Client: The target is the SH3BG protein from Neognathae: SLIFIYCISRSNGMLFFLFPTQIKKKQQEVVGFLEANKIDFQQMDIAGDEDNRKWMRENVPGEKKPQNGIPLPPQIFNEERYCGDFESFFSAKEENIIYSFLGLAPPPGTKVCTAVLPWGSFI

The starting minibinder is: ETPIDYLKRRGRAVLLARDPNTGAEVRVIFHYLGADDENNEKPFRVEVVAKSGTILKSLRMEEDMAEMILMSMLADGAEPADGNDALLAQYQ

Folding the sequences together gives this model.
């Protein structure tokens, strides 16, 4: 499956410029994490693309919207399934449940058993 | 009352911010123009105004974009520039 990040793009500097730095930093932390862990994702611009903005507004659950207002970027989806906002993402990282949060299989572990030794040995 | 409802009722709201390129204090002025505009596709205007009064940027936009900018600034701790807008501080 593919992760979608609804966020403010730099493609139109006038709209991007108006947003506070804190939101931009939150977006970069999400994107940077996904890149560092080689998780496939696509960024969906909500500044210059009104269809993306409308979709995001319509698909973030009501209980996750701030005080009956418009949801703020970044917003994270797995395909069409809502994963959460930055706070949820940050909490999932701190609790080591980020792959579950994203609805992805965890990466392959390291060696699972040292009992499998050089030929002719078993524990 | 939500901040966007406040803006629509008052027609105007002003928040303090800093220009990220220069560090200078600026005023971000939100205008609701719908009452005077037969074309309501972009019924809001957001302006960035220098201390001198020079308009540095001015953009027309749809309600959802204006709301997103307004709410983003309030969540970031932006202070109302005018005592008449003090009510907005409670949404931080």
């Amino acid at each position: 499956s593919l992760i979608f990040i609804y966020c403010i793009s730099r493609s139109n500097g006038m709209l991007f410029f108006l947003f506070p730095t804190q939101i931009k930093k939150k977006q970069q932390e999400v994107v940077g994490f996904l890149e560092a862990n080689k998780i496939d994702f696509q960024q969906m611009d909500i500044a210059g693309d009104e269809d993306n903005r409308k979709w995001m507004r319509e698909n973030v659950p009501g209980e996750k919207k701030p005080q009956n207002g418009i949801p703020l970027p970044p917003q994270i989806f797995n395909e069409e399934r809502y994963c959460g906002d930055f706070e949820s993402f940050f909490s999932a990282k701190e609790e080591n449940i980020i792959y579950s949060f994203l609805g992805l299989a965890p990466p392959p572990g390291t060696k699972v058993c040292t009992a499998v030794l050089p030929w002719g040995s078993f524990i | 009352e939500t901040p966007i409802d406040y803006l629509k009722r008052r027609g105007r709201a002003v928040l303090l911010a800093r220009d990220p390129n220069t560090g200078a204090e600026v005023r971000v002025i939100f205008h609701y123009l719908g009452a005077d505009d037969e074309n309501n596709e972009k019924p809001f205007r957001v302006e960035v105004v220098a201390k001198s009064g020079t308009i540095l940027k001015s953009l027309r936009m749809e309600e959802d974009m204006a709301e997103m900018i307004l709410m983003s600034m309030l969540a970031d701790g932006a202070e109302p520039a005018d005592g008449n807008d003090a009510l907005l501080a409670q949404y931080q």

Consultant: Every structure and outcome here is a computed prediction, with nothing measured in a lab.

Client: The first mutant changes binder Met65 to Phe. That methionine, in helix 2, rests against target Phe19, Ala47 and Arg53. Is predicted binding up, down or flat?

Consultant: Down, so the starting design remains the baseline. Phe65 touches the same three residues, but its surroundings shift: binder Asp64 leaves target Arg53 for Ile70, and binder Lys42 forms a salt bridge with target Glu50. The rigid ring may be too bulky for a space that accommodates flexible methionine.

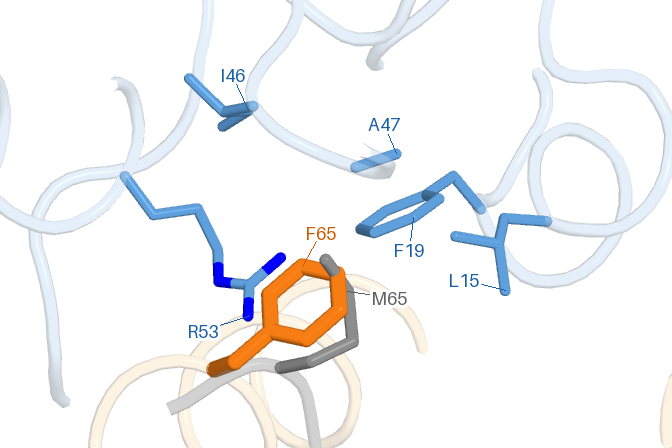
Binder Met65 to Phe, with the old side chain gray, the new one orange, and target residues including Phe19, Ala47 and Arg53 blue. Only one of the repeated predictions is pictured each time, with dashes for its possible hydrogen bonds; the text counts only contacts that most of the models share.

Client: Binder Glu62, in a loop, forms a salt bridge with target Arg53 but lies near the like charge of target Glu50. With Glu62 to Ala, would the complex be more or less stable?

Consultant: About equally stable in the prediction, and the mutation is not kept. Alanine makes no steady target contact. Removing an attraction and a repulsion together may roughly cancel out.

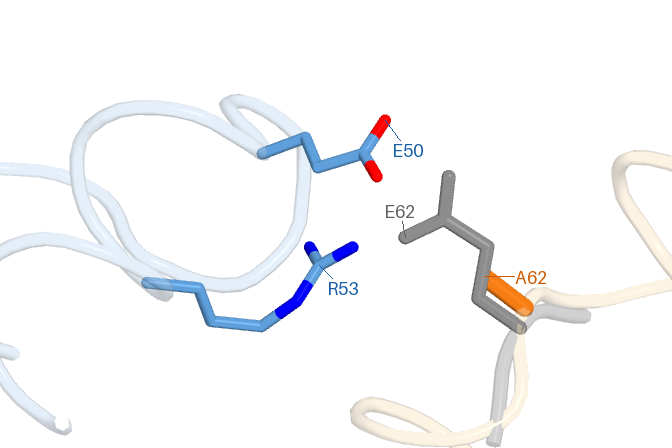
Binder Glu62 to Ala, beside target Glu50 and Arg53.

Client: In helix 2, binder Glu67 touches target Ile70 and hydrogen-bonds to its backbone. Does Glu67 to Tyr strengthen binding?

Consultant: No, predicted binding gets weaker, so Glu67 stays. Tyrosine spreads over target Pro66, Gly69 and Ile70 without that hydrogen bond. Binder Asp64 also leaves target Arg53 for Ile70, and binder Met68 trades target Pro73 for Leu72. Making room for the ring may shift the helix unfavorably.

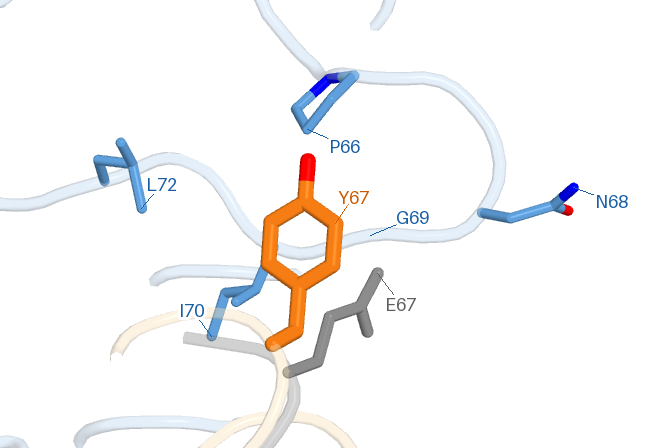
Binder Glu67 to Tyr, with target Pro66, Gly69 and Ile70.

Client: Binder Asp19, in strand 1, brushes target Phe17, and binder Pro20, in the adjoining loop, rests against it. Any binding benefit from Asp19 to Glu together with Pro20 to Ile?

Consultant: No benefit and no harm are predicted, and neither mutation is kept. Glu19 has no steady contact, and Ile20 only skims target Thr21, so the proline's contact with target Phe17 seems dispensable.

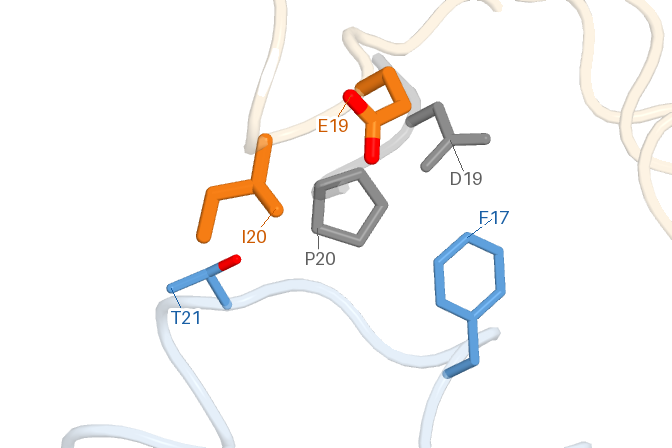
Binder Pro20 to Ile and Asp19 to Glu, near target Phe17 and Thr21.

Client: Is pairing Met61 to Ile with Glu67 to Tyr deleterious? Binder Met61, in strand 4, only grazes target Leu18, while binder Glu67 touches and hydrogen-bonds to target Ile70.

Consultant: Yes, the pair is predicted to be deleterious and is dropped. Ile61 has no steady target contact, and Tyr67 again lies over target Pro66, Gly69 and Ile70. Binder Met65 reaches target Leu15, while binder Asp64 and Met68 change partners just as they do with tyrosine alone. That resemblance suggests tyrosine is again the problem.

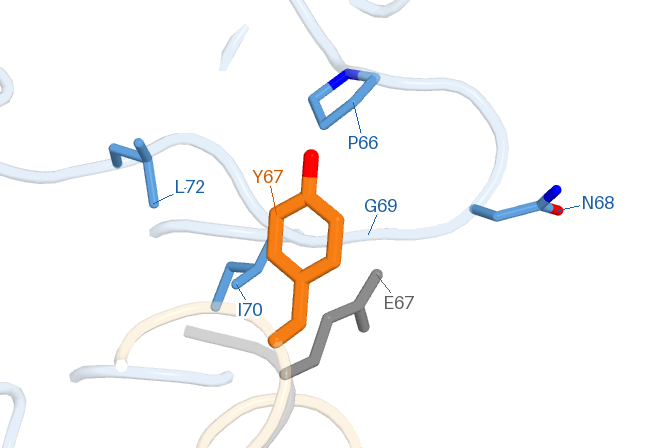
Binder Glu67 to Tyr in the double mutant, with target Pro66, Gly69 and Ile70.

Client: Binder Met73, in helix 2, leans on target Pro20. Tell me whether the Met73 to Arg mutant gains or loses affinity.

Consultant: It gains predicted affinity and becomes the baseline. Arginine keeps the contact with target Pro20 and adds a hydrogen bond to the backbone of target Leu18. Its long aliphatic stem probably stands in for methionine while its tip donates the bond. Binder Leu59, Met65 and Tyr91 also pick up target Leu18, Leu15 and Gln67, respectively.

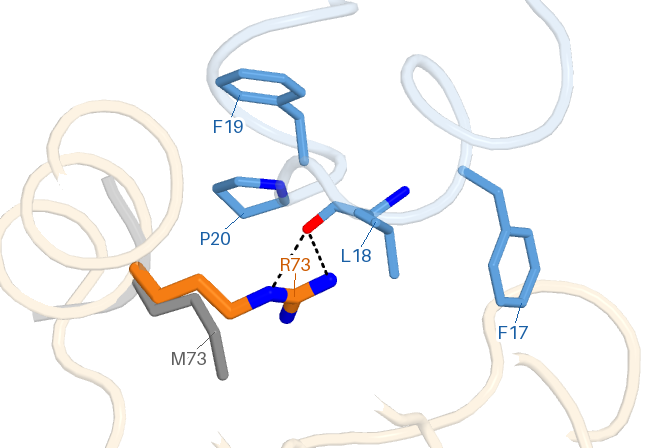
Binder Met73 to Arg, with target Leu18, Phe19 and Pro20.

Client: Next come Leu59 to Thr, Arg73 to Leu and Asp76 to Trp. Binder Leu59, in strand 4, touches target Met14, Leu15 and Leu18, while binder Asp76 joins Arg73 against target Pro20. Is binding up, down or flat?

Consultant: Down in the prediction, so the baseline holds. Trp76 covers target Pro20, Gln22, Ile23 and Lys26, but Thr59 retains only target Met14, and Leu73 cannot make the hydrogen bond. Those losses may outweigh the added coverage, though the three effects cannot be separated.

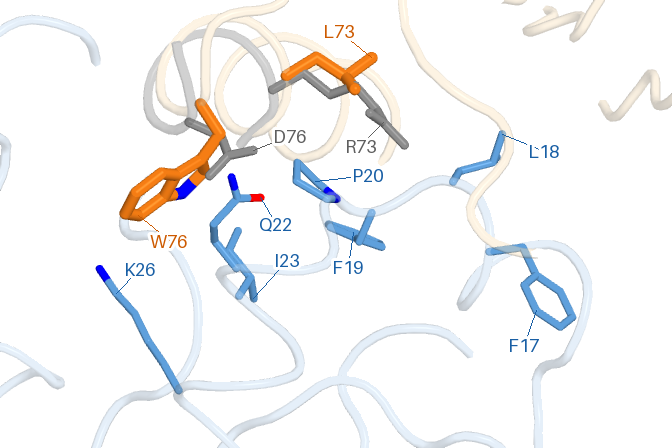
Binder Asp76 to Trp and Arg73 to Leu, with target Leu18, Pro20, Gln22, Ile23 and Lys26.

Client: Binder Asp64, in helix 2, lies against target Arg53 and forms a salt bridge with it. Would Asp64 to Gly make the complex more or less stable?

Consultant: About equally stable, as modelled, and Asp64 stays. Glycine hardly reaches target Arg53, while binder Met71 gains target Ile70. The salt bridge appears to contribute little, so its loss alone probably does not explain the earlier setbacks.

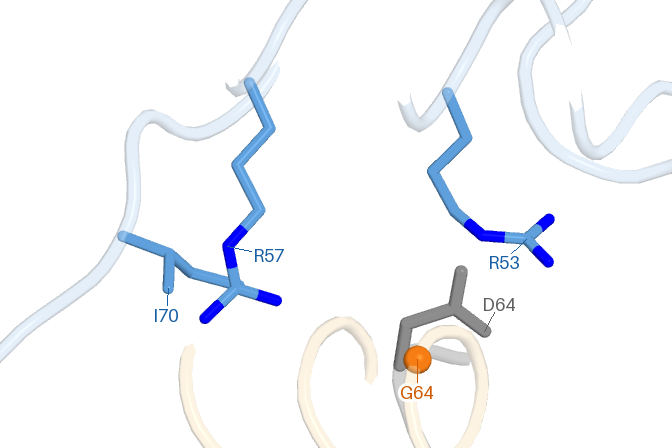
Binder Asp64 to Gly, near target Arg53, Arg57 and Ile70.

Client: Do Glu67 to Thr, Arg73 to Glu and Asp76 to Ala together strengthen binding? On the target, the first of these residues touches Ile70, the second Leu18 and Pro20, and the third Pro20.

Consultant: No, computed binding weakens, and none is carried forward. Thr67 still meets target Ile70, and Ala76 adds target Gln22. Glu73 keeps target Pro20 but cannot donate the hydrogen bond, and binder Val46 loses target Leu18. Removing arginine is a plausible cause, though it is not isolated here.

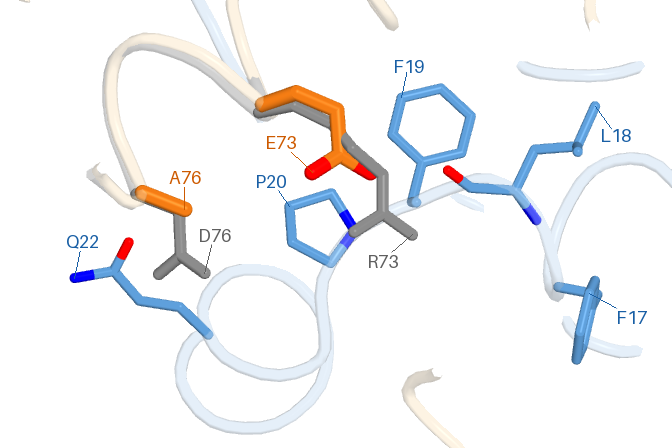
Binder Arg73 to Glu and Asp76 to Ala, with target Leu18, Pro20 and Gln22.

Client: Any benefit from Glu67 to Asp, Met68 to Tyr and Ile69 to Tyr? In helix 2, binder Glu67 touches target Ile70, binder Met68 sits among target Phe19, Ile46, Arg53, Ile70 and Pro73, and binder Ile69 meets target Leu18 and Phe19.

Consultant: None. This is a large predicted liability and is discarded. The binder cannot be placed reliably, so its new contacts are unknown. Two bulky, polar-tipped rings may overcrowd the largely hydrophobic center of the interface.

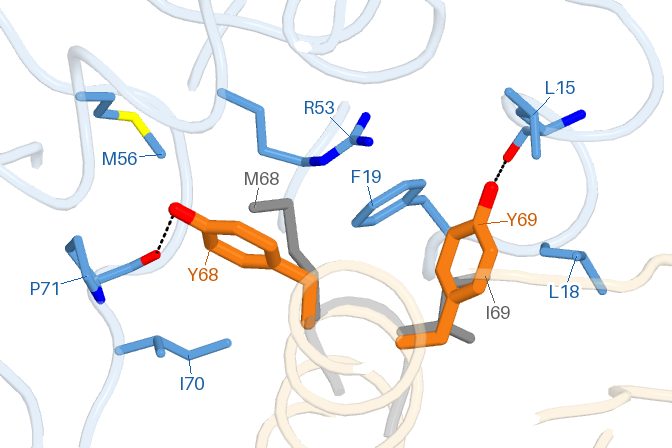
Binder Met68 to Tyr and Ile69 to Tyr, with target Leu18, Phe19, Arg53 and Ile70.

Client: Binder Met71, in helix 2, just brushes target Leu72. Is Met71 to Phe deleterious?

Consultant: No, it is predicted to be neutral, and the baseline stands. The ring reaches target Pro66, Gly69, Ile70 and Leu72, while binder Met68 loses target Pro73 and binder Tyr91 loses target Gln67. Contacts along this target loop seem to be exchanged without net gain.

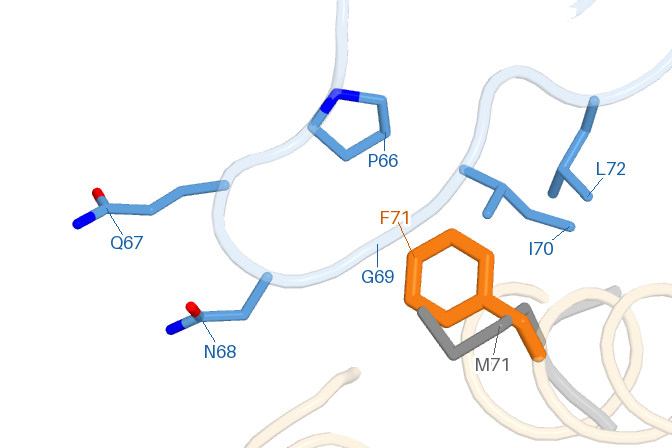
Binder Met71 to Phe, with target Pro66, Gly69, Ile70 and Leu72.

Client: Binder Ala75, a helical turn further on, also grazes target Leu72. Does the Ala75 to Met mutant gain or lose affinity?

Consultant: Neither; expected affinity is about unchanged, so Ala75 stays. Both Met75 and binder Ser72 now touch target Leu72. That spot may be too peripheral for extra contact to matter.

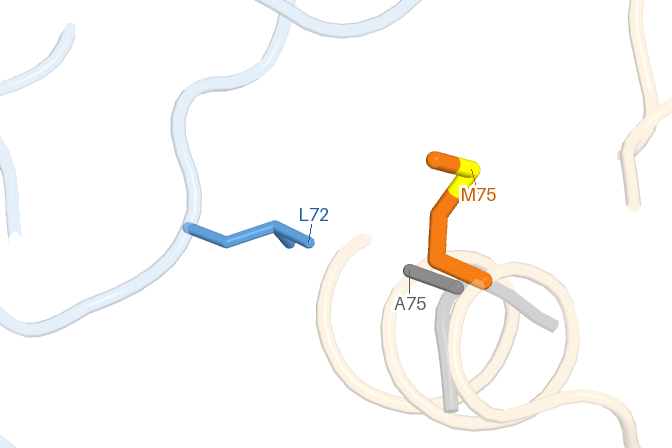
Binder Ala75 to Met, beside target Leu72.

Client: In the baseline, binder Met65 touches target Leu15, Phe19, Ala47 and Arg53. After Met65 to Leu, is binding up, down or flat?

Consultant: Up, by prediction, and Leu65 joins Arg73 in the baseline. It keeps target Phe19, Ala47 and Arg53 but loses Leu15. Binder Asp19 gains target Phe17 while other contacts lapse, so contacts alone do not explain the gain. Given the result with phenylalanine, this site probably prefers a compact aliphatic side chain.

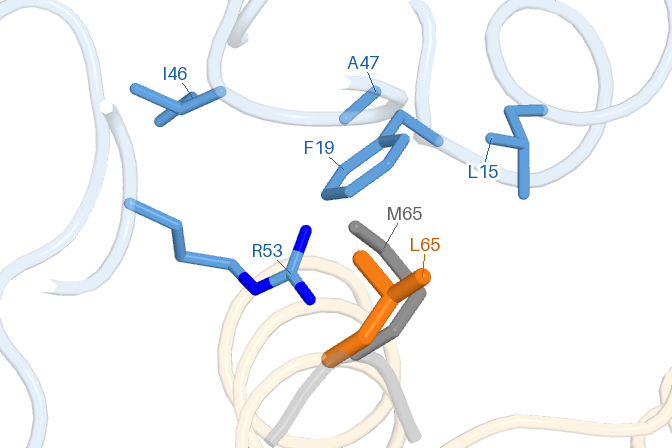
Binder Met65 to Leu, with target Leu15, Phe19, Ala47 and Arg53.

Client: Would Leu59 to Ser, Asp64 to Gly and Ser72 to Asn make the complex more or less stable? Binder Leu59 now touches target Met14 and Leu15, binder Asp64 pairs with target Arg53, and binder Ser72, in helix 2, meets target Pro20.

Consultant: Far less stable in the prediction, so all are dropped. Ser59 and Gly64 keep only glancing contacts, while Asn72 touches target Phe19, Pro20 and Pro73. Since Asp64 to Gly alone is neutral on an earlier baseline, suspicion falls on lost hydrophobic contact at position 59 or crowding at 72.

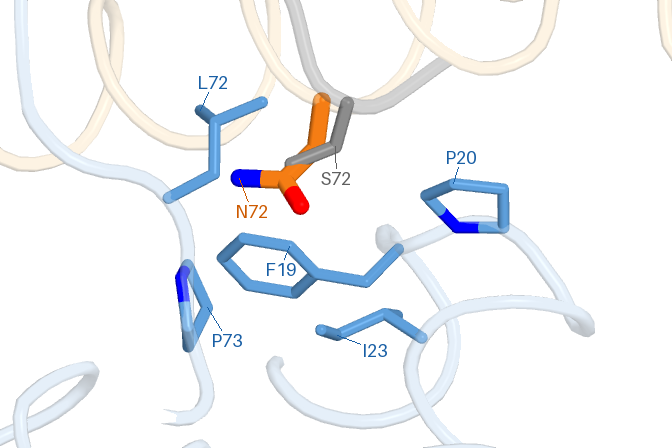
Binder Ser72 to Asn, with target Phe19, Pro20 and Pro73.

Client: Do Val48 to Met, Leu59 to Phe and Met71 to Leu strengthen binding? Binder Val48, in strand 3, touches target Phe17, binder Leu59 covers target Met14 and Leu15, and binder Met71 skims target Leu72.

Consultant: No, predicted binding gets weaker, and the baseline is unchanged. Met48 spans target Met14, Phe17 and Leu18, and Leu71 meets target Gly69. Phe59, however, leaves its partners and only grazes target Leu18, which binder Val46 loses. Each mutant replacing Leu59 fares worse, suggesting leucine fits well, although each carries other mutations too.

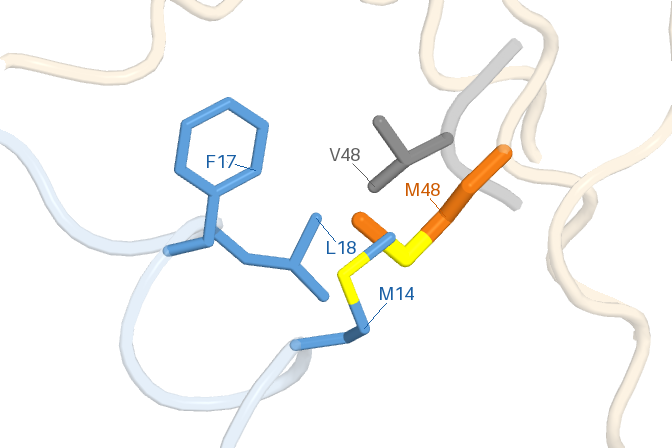
Binder Val48 to Met, with the old binder laid onto the new pose beside target Met14, Phe17 and Leu18.

Client: Are Val26 to Ile and Met68 to Leu deleterious? Binder Val26, in strand 2, has no steady target contact, while binder Met68 lies among target Phe19, Ile46, Arg53, Ile70 and Pro73.

Consultant: No, the pair is predicted to be advantageous, and both enter the baseline. Leu68 keeps all those partners except target Pro73, and Ile26 still makes no steady contact. Less flexible leucine may settle into the pocket more readily, or isoleucine may firm up the binder's fold; neither can be credited alone.

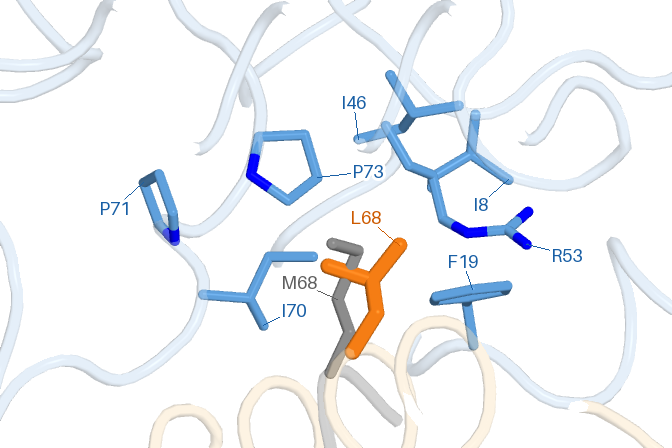
Binder Met68 to Leu, with target Phe19, Ile46, Arg53, Ile70 and Pro73.

Client: Any binding benefit from Glu62 to Gln? That binder glutamate still pairs with target Arg53, close to target Glu50.

Consultant: No predicted benefit and no harm, so Glu62 stays. Glutamine hydrogen-bonds to both target residues and rests against Glu50. As with alanine, relief from repulsion probably offsets the lost salt bridge.

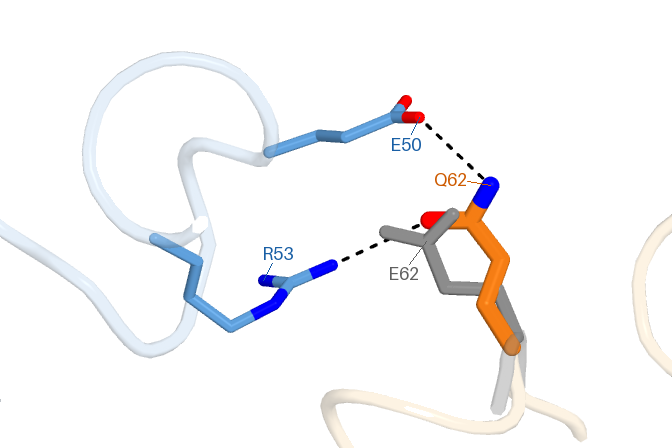
Binder Glu62 to Gln, beside target Glu50 and Arg53.

Client: Tell me whether Glu38 to Pro, Lys57 to Met and Asp76 to Ala together gain or lose affinity. Binder Glu38, in a loop, has no steady contact; binder Lys57, in strand 4, touches target Met14 and Phe17; and binder Asp76 meets target Pro20.

Consultant: The mutant gains predicted affinity and becomes the baseline. Met57 adds target Leu18, Ala76 adds target Gln22, and Pro38 makes no steady contact. Replacing charges with nonpolar side chains plausibly suits this hydrophobic surface, but each mutation's share is unknown.

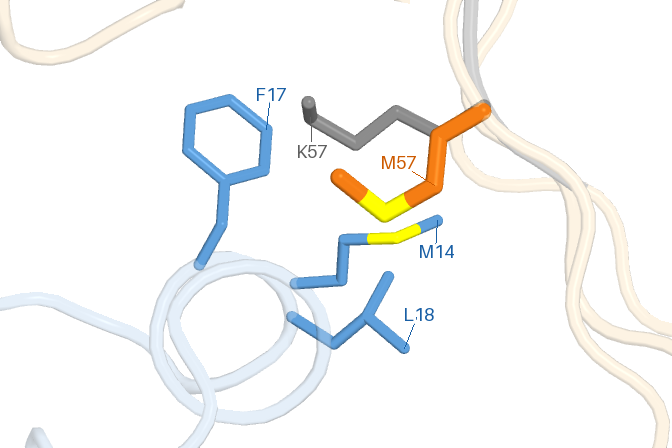
Binder Lys57 to Met, with target Met14, Phe17 and Leu18.

Client: Which design is best overall?

Consultant: That last baseline, predicted to bind far better than the start, with a confidently modelled interface. It carries Val26 to Ile, Glu38 to Pro, Lys57 to Met, Met65 to Leu, Met68 to Leu, Met73 to Arg and Asp76 to Ala.

Its sequence is: ETPIDYLKRRGRAVLLARDPNTGAEIRVIFHYLGADDPNNEKPFRVEVVAKSGTILMSLRMEEDLAELILMSRLAAGAEPADGNDALLAQYQ

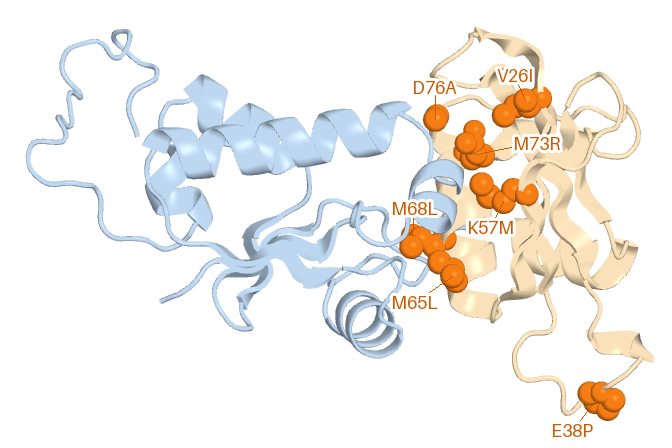
The whole final complex, with the target pale blue, the binder pale orange, and side chains that differ from the start as orange spheres.

Client: What does this target want from a binder?

Consultant: The predictions favor aliphatic side chains at the center of helix 2: Leu65 against target Ala47 and Arg53, Leu68 among target Phe19, Ile46 and Ile70, and Ile69 against target Leu18 and Phe19. They also favor Arg73, which touches target Pro20 while bonding to the backbone of target Leu18. Of the mutations kept, only Leu65 and Arg73 have individual support.

On the binder's strands, the favored design uses nonpolar Val46, Val48, Met57 and Leu59 to cover target Met14, Leu15, Phe17 and Leu18, and it keeps small residues at helix positions 72 and 76. The salt bridges from binder positions 62 and 64 each look optional, and extra contact from 71 or 75 brings no predicted gain. The predictions argue against aromatic rings at 65 and 67 and, less certainly because the mutations come in groups, against tyrosines at 68 and 69 or replacing Leu59.